# Reading a nanobody's interface with ClpS

A phenylalanine juts from a helix of Shinella ClpS, the adapter protein of the ATP-dependent Clp protease, amid a patch of nonpolar side chains edged by glutamates. The binder considered here is a 121-residue nanobody.

Target sequence: MSNGDTTLTPKTVTEPKLERPKLYKVILVNDDYTPREFVTLVLKAVFRMAEETSYRVMMTAHKLGTAVVVVCARDIAETKAKEATDLAKEAGFPLLFQTEPEE

Starting nanobody: QVQLVESGGGLVQPGGSLRLSCAASGRAFLLFRINWVRQPPGKGLEWVSGILVFNGETTYADSVEGRFTIIRDNDKKMVYLQMTSLKTEDTAVYYCAKGPPRGRPSGLSYEGQGTQVTVSS

Predicted structure:
């Protein structure tokens, strides 16, 4: 390892690059066993959705197989997805929330 | 998070009645399944009854069906166990706990000290 460069050029200060935090989607996955009312209750309680939005998100998952619930920082997305999935499991339902990167 | 605290136990004669209370605190009460379990003297935990809070669906152990009724009061965040036609074999410490039905009682999540029910002449 050299002690440093003995040939010097004027240093150009590299501007700090602001890197945006990587965002993650929380995805509601449809299933045929979880009651629709329970799904909307989870969306309202865990994700603080208004009633009308929770119904629309639930119906999107029903019709299309999945729905985006929220986009947020990775740690928040993973925590909320796990919280919601665990609540359903404790109630005896297979309802699943997953995370994936937003691109 | 839901926290559960039991109360309402006591001494009662065979054939008598008693109502146990399970007070819930915290958010998301409607999303939980709440169970009553009991521990008879010198024995392990035994599941008694459960209720799915959002829709009121109830389940009962065969030994108590027809005598015990699990009841919700969502406004007060309370679950009750109304016990009638009590027998000496119902003597136990009673706990309320959240978790799915038909699991082992040791797999349920509970935090209270329980409430003693003694059925004796």

That phenylalanine is target F38. Numbering runs sequentially along each chain, with no antibody scheme. All structures and outcomes here are computed from models of the interface, and none is measured. Each round is compared with the baseline, the best design up to that point.

## Round 1: L30G and P100A

The L30G and P100A replacements reduce predicted affinity. Binder position 30 gives up a glancing contact with target L41, while position 100 trades packing against target E90 for a backbone hydrogen bond to it. Both changes could loosen the binder's loops, but their effects cannot be separated. The start remains the baseline.

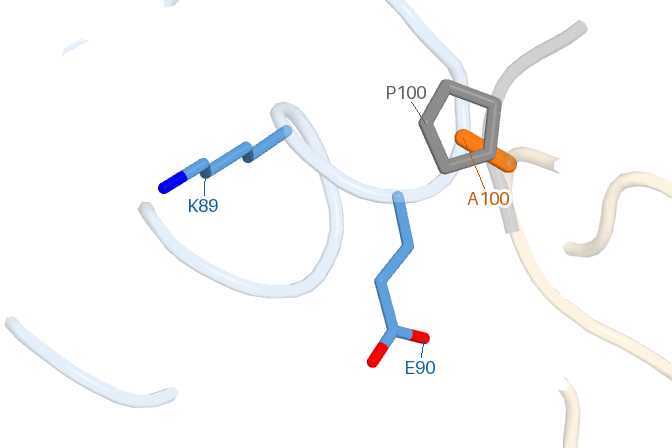
P100A near target K89 and E90, with the old side chain gray, the new one orange and target residues blue. Throughout, dashed lines are the polar contacts of just the one model drawn; the discussion ignores those that don't recur across predictions.

## Round 2: F54I and P100F

Relative to the baseline, F54I with P100F makes the modelled interaction far weaker. Binder F54 ordinarily lies against target P35, E37, F38, L41 and F93, and binder P100 against target E90. The variant cannot be placed reliably, so its contacts are unknown, and it is set aside.

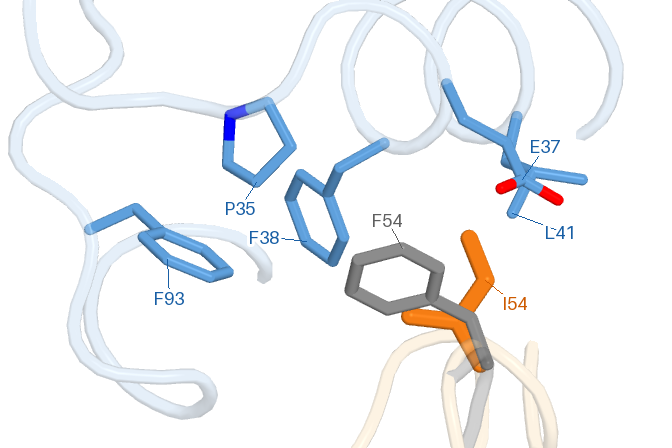
F54I, laid onto the earlier design's pose, with target P35, E37, F38, L41 and F93.

## Round 3: L31I and F32H

For the L31I and F32H variant, predicted affinity falls. Binder I31 keeps target F38 and L41 but exchanges V42 for L87. Binder H32 leaves target L87 to hydrogen-bond with E90. The polar contact may not repay the altered nonpolar packing, and neither replacement is kept.

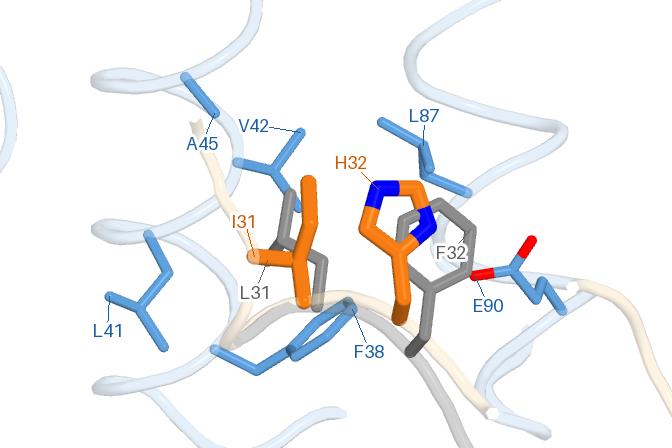
L31I and F32H with target F38, L41, V42, L87 and E90.

## Round 4: L31T and G99E

Think of L31T with G99E as a large downgrade to predicted binding. No trustworthy arrangement emerges, and the baseline stands. Threonine puts a hydroxyl where leucine meets target F38, L41 and V42, while glutamate adds negative charge where glycine skims target E90. Either could be costly.

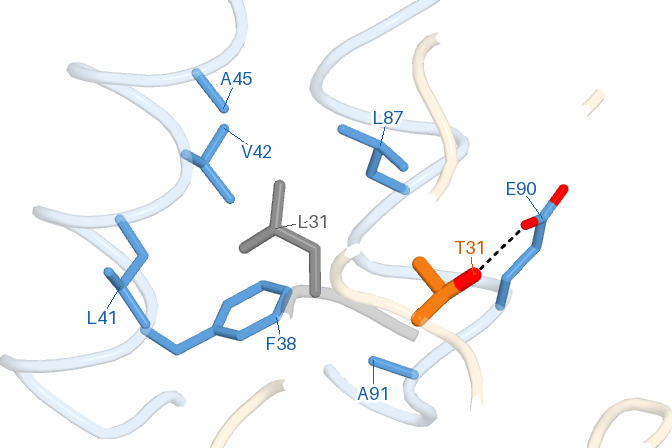
L31T with target residues including F38, L41 and V42.

## Round 5: L52N and P100R

The expectation is that L52N with P100R greatly weakens binding. In the baseline, which stays, binder L52 rests on target F93 and binder P100 on target E90. The variant's placement is uncertain, so lost nonpolar contact and crowding by arginine are only possible explanations.

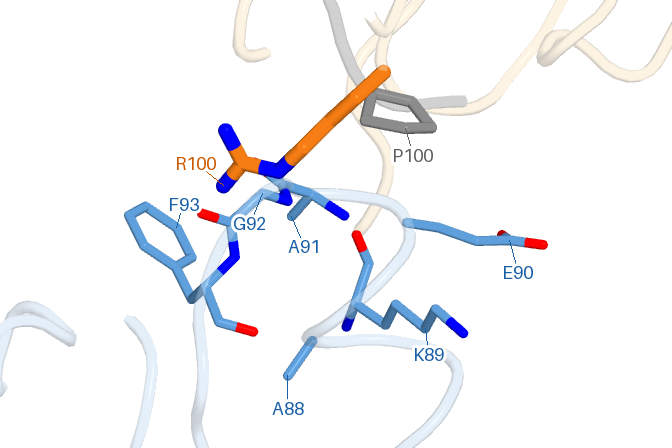
P100R, superimposed on the earlier design's pose, beside target A88 through F93.

## Round 6: A28Y and L30E

The A28Y and L30E replacements greatly enhance predicted affinity. Binder A28 has no lasting contact, whereas Y28 reaches target A45, V46, E83 and L87 and hydrogen-bonds to E83. Tyrosine suits such a site, offering a ring to nonpolar residues and a hydroxyl to the acid.

Binder E30 also settles against target L41, which leucine only grazes, so the gain cannot be assigned to tyrosine alone. Both replacements enter the baseline.

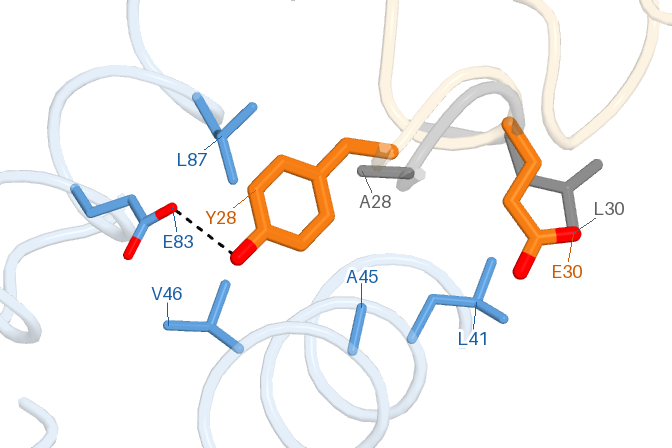
A28Y and L30E with target L41, A45, V46, E83 and L87.

## Round 7: F54I and P101E

Compared with the new baseline, F54I with P101E makes the computed interaction much weaker. Binder I54 retains target E37, F38 and L41 but loses P35 and F93, suggesting that isoleucine cannot span what the ring covers. Binder position 101 also loses its contact with target G92. The pair is dropped.

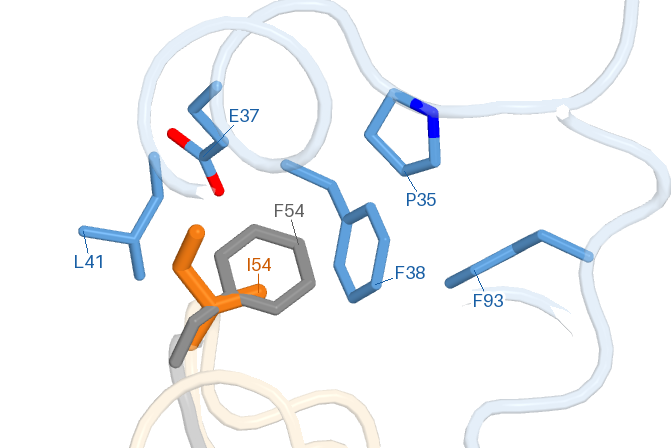
F54I with target P35, E37, F38, L41 and F93.

## Round 8: L31F and R33F

With L31F and R33F, predicted affinity falls sharply. Binder F31 adds target A45 and L87 to leucine's contacts, while F33 loses arginine's hydrogen bond to the backbone of target A91. Packing also disappears between binder Y28 and target E83, and between binder L52 and target F93. The new rings may displace their neighbours, and neither is retained.

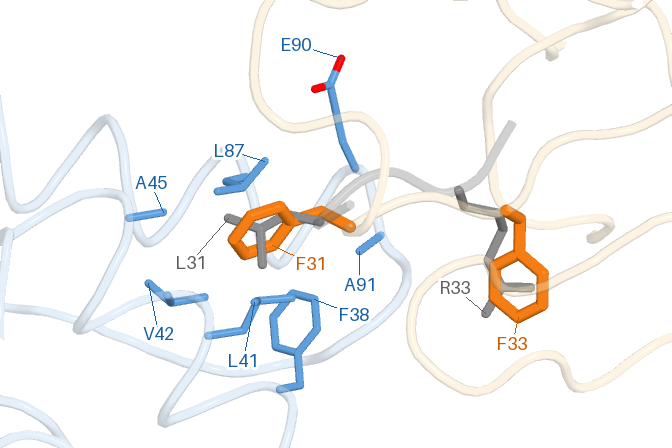
L31F and R33F with target F38, L41, V42, A45, L87 and A91.

## Round 9: Y28I and L31W

Read Y28I with L31W as a major downgrade to modelled binding. The complex has no dependable geometry, and the baseline holds. Isoleucine cannot supply tyrosine's hydrogen bond to target E83, and tryptophan may be too large for the space beside target F38, L41 and V42.

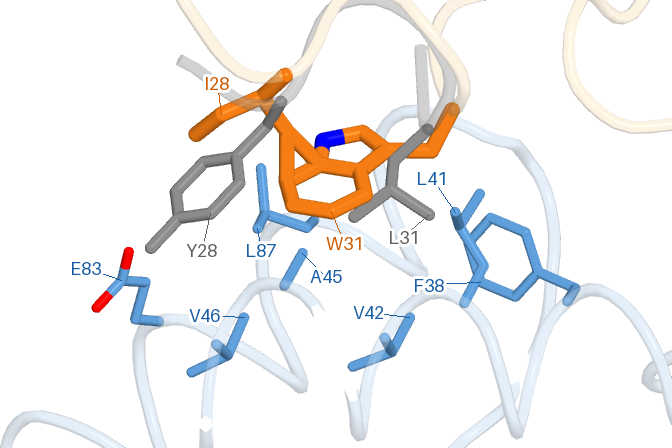
Y28I and L31W with target F38, L41, V42, A45, V46, E83 and L87.

## Round 10: R33A

The prediction is that R33A strengthens binding. Arginine's hydrogen bond to the backbone of target A91 goes, and alanine only brushes target E90 and A91. Binder K98 also loses its salt bridge to target E90, and binder L52 its contact with target F93.

However, binder P100 now nestles against target A91 and G92. Removing a long side chain plausibly lets that loop sit closer. R33A joins the baseline.

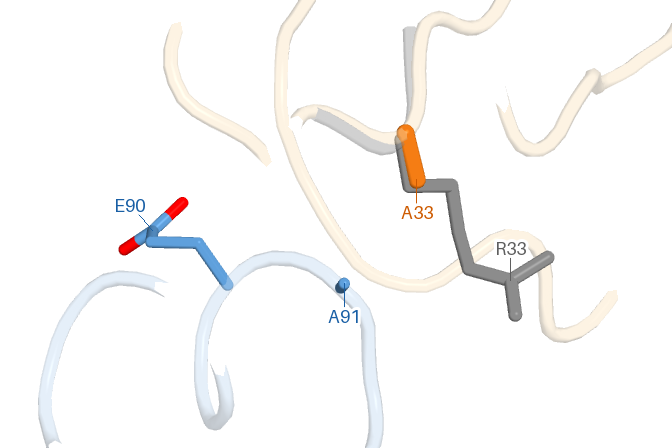
R33A beside target E90 and A91.

## Round 11: R102D

The R102D replacement is roughly neutral for predicted affinity. A hydrogen bond to the backbone of target G92 vanishes and binder P100 leaves target A91, while binder L52 regains target F93. These shifts may offset each other. The baseline keeps R102.

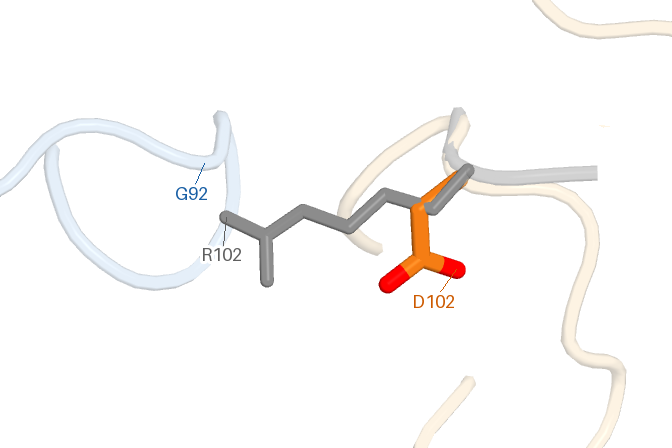
R102D beside target G92.

## Round 12: R27S and A33S

Against the baseline, R27S with A33S makes the predicted interaction far weaker. Binder position 27 loses its salt bridge to target E83. Binder S33 hydrogen-bonds to the backbone of target A91, but binder P100 stops packing there. Either loss could matter, and both replacements are left behind.

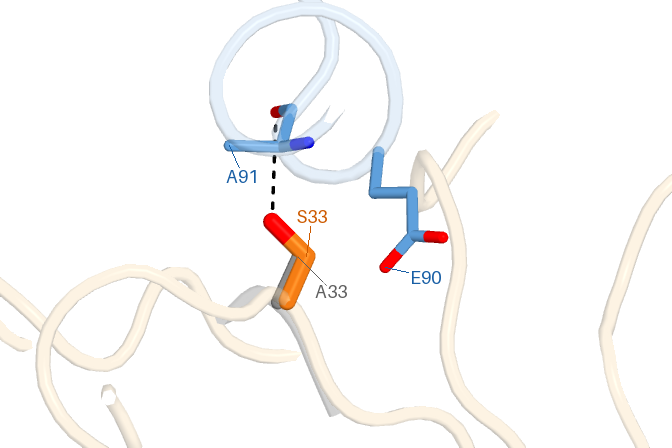
A33S beside target E90 and A91.

## Round 13: F54Y

For F54Y, computed affinity falls. Tyrosine meets the same target residues as phenylalanine, so its own contacts do not explain the result. The hydroxyl may fit this largely nonpolar patch poorly or nudge the binder, whose P100 loses target A91. The baseline keeps F54.

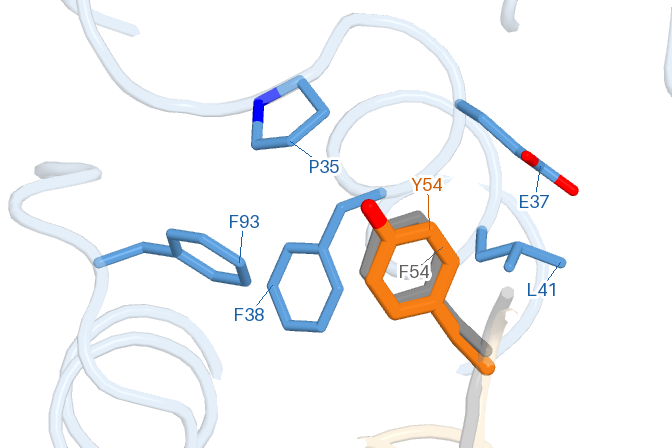
F54Y with target P35, E37, F38, L41 and F93.

## Round 14: F54T

Think of F54T as a steep downgrade to expected binding. This replacement alone leaves the nanobody without a reliable placement, and it is not kept. Small, polar threonine probably cannot cover the surface between target P35, F38 and F93.

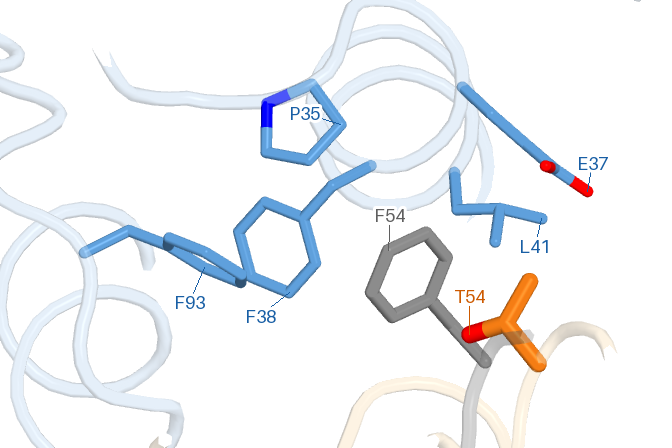
F54T with target P35, E37, F38, L41 and F93.

## Round 15: F32A and S109T

The models suggest that F32A with S109T strengthens binding. Binder position 32 gives up target L87, and position 109 has no persistent contact before or after. Elsewhere, binder Q1, A33 and K98 gain packing against target L87, A91 and E90, respectively.

Removing the ring may let the surfaces settle together, though its effect is not isolated from S109T. Both are carried forward.

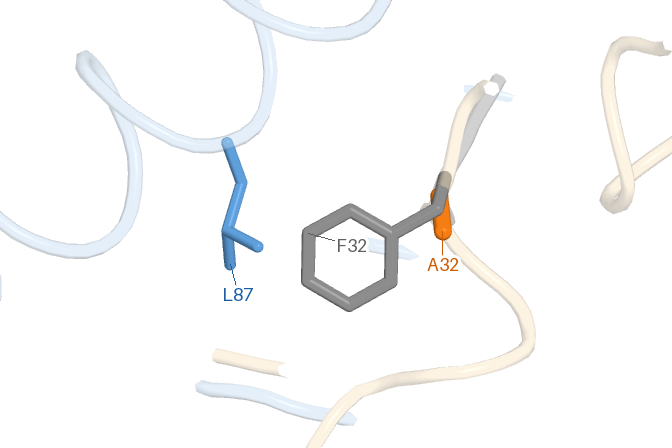
F32A beside target L87.

## Round 16: P101A and P105V

The P101A and P105V replacements leave predicted affinity about level. Binder position 101 loses only a faint contact with target A91, and position 105 makes no stable contact in either form, which may explain the tolerance. The baseline is unchanged.

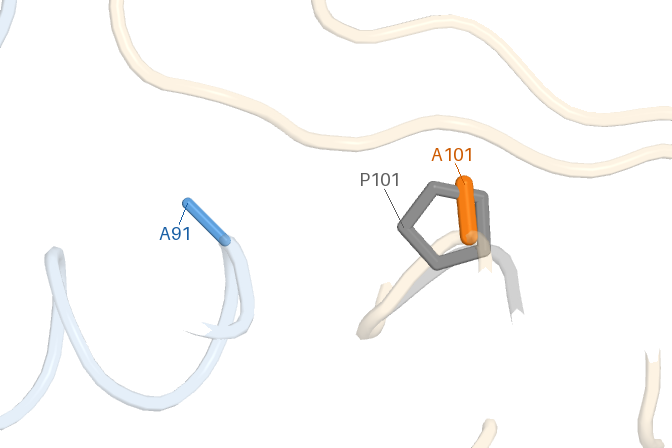
P101A beside target A91.

## What the predictions favor

The best design is that of round 15, carrying A28Y, L30E, F32A, R33A and S109T. Its predicted binding is far better than the start's, and its interface is modelled with confidence.

Final nanobody: QVQLVESGGGLVQPGGSLRLSCAASGRYFELAAINWVRQPPGKGLEWVSGILVFNGETTYADSVEGRFTIIRDNDKKMVYLQMTSLKTEDTAVYYCAKGPPRGRPSGLTYEGQGTQVTVSS

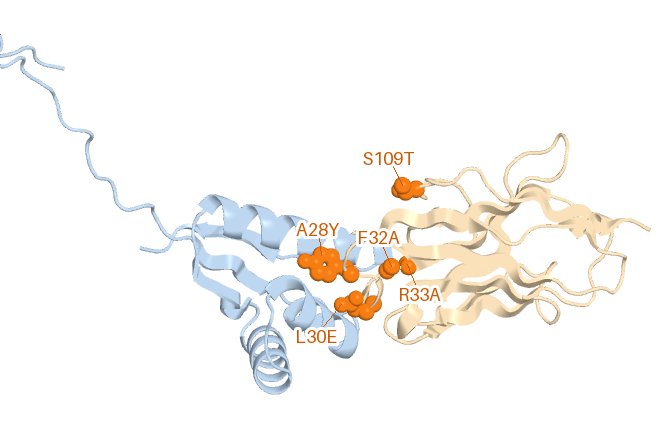
The final complex, with the target pale blue, the binder pale orange and side chains that differ from the start as orange spheres.

The predictions favor phenylalanine at binder position 54, spanning target P35, E37, F38 and F93; even tyrosine does worse. They also favor designs with binder Y28 across target A45, V46, E83 and L87, supported by binder R27 pairing with target E83 and binder E30 resting on target L41. Leucine appears to suit binder position 31, against target F38, L41 and V42. The evidence for these last four positions comes only from paired replacements.

Near target L87 through G92, the models prefer less bulk: alanine at binder position 33, probably alanine at 32, and proline retained at 100. They argue against shrinking or adding polarity at binder position 54, and suggest avoiding large rings at 31 and hydrogen bonds gained at the expense of close packing.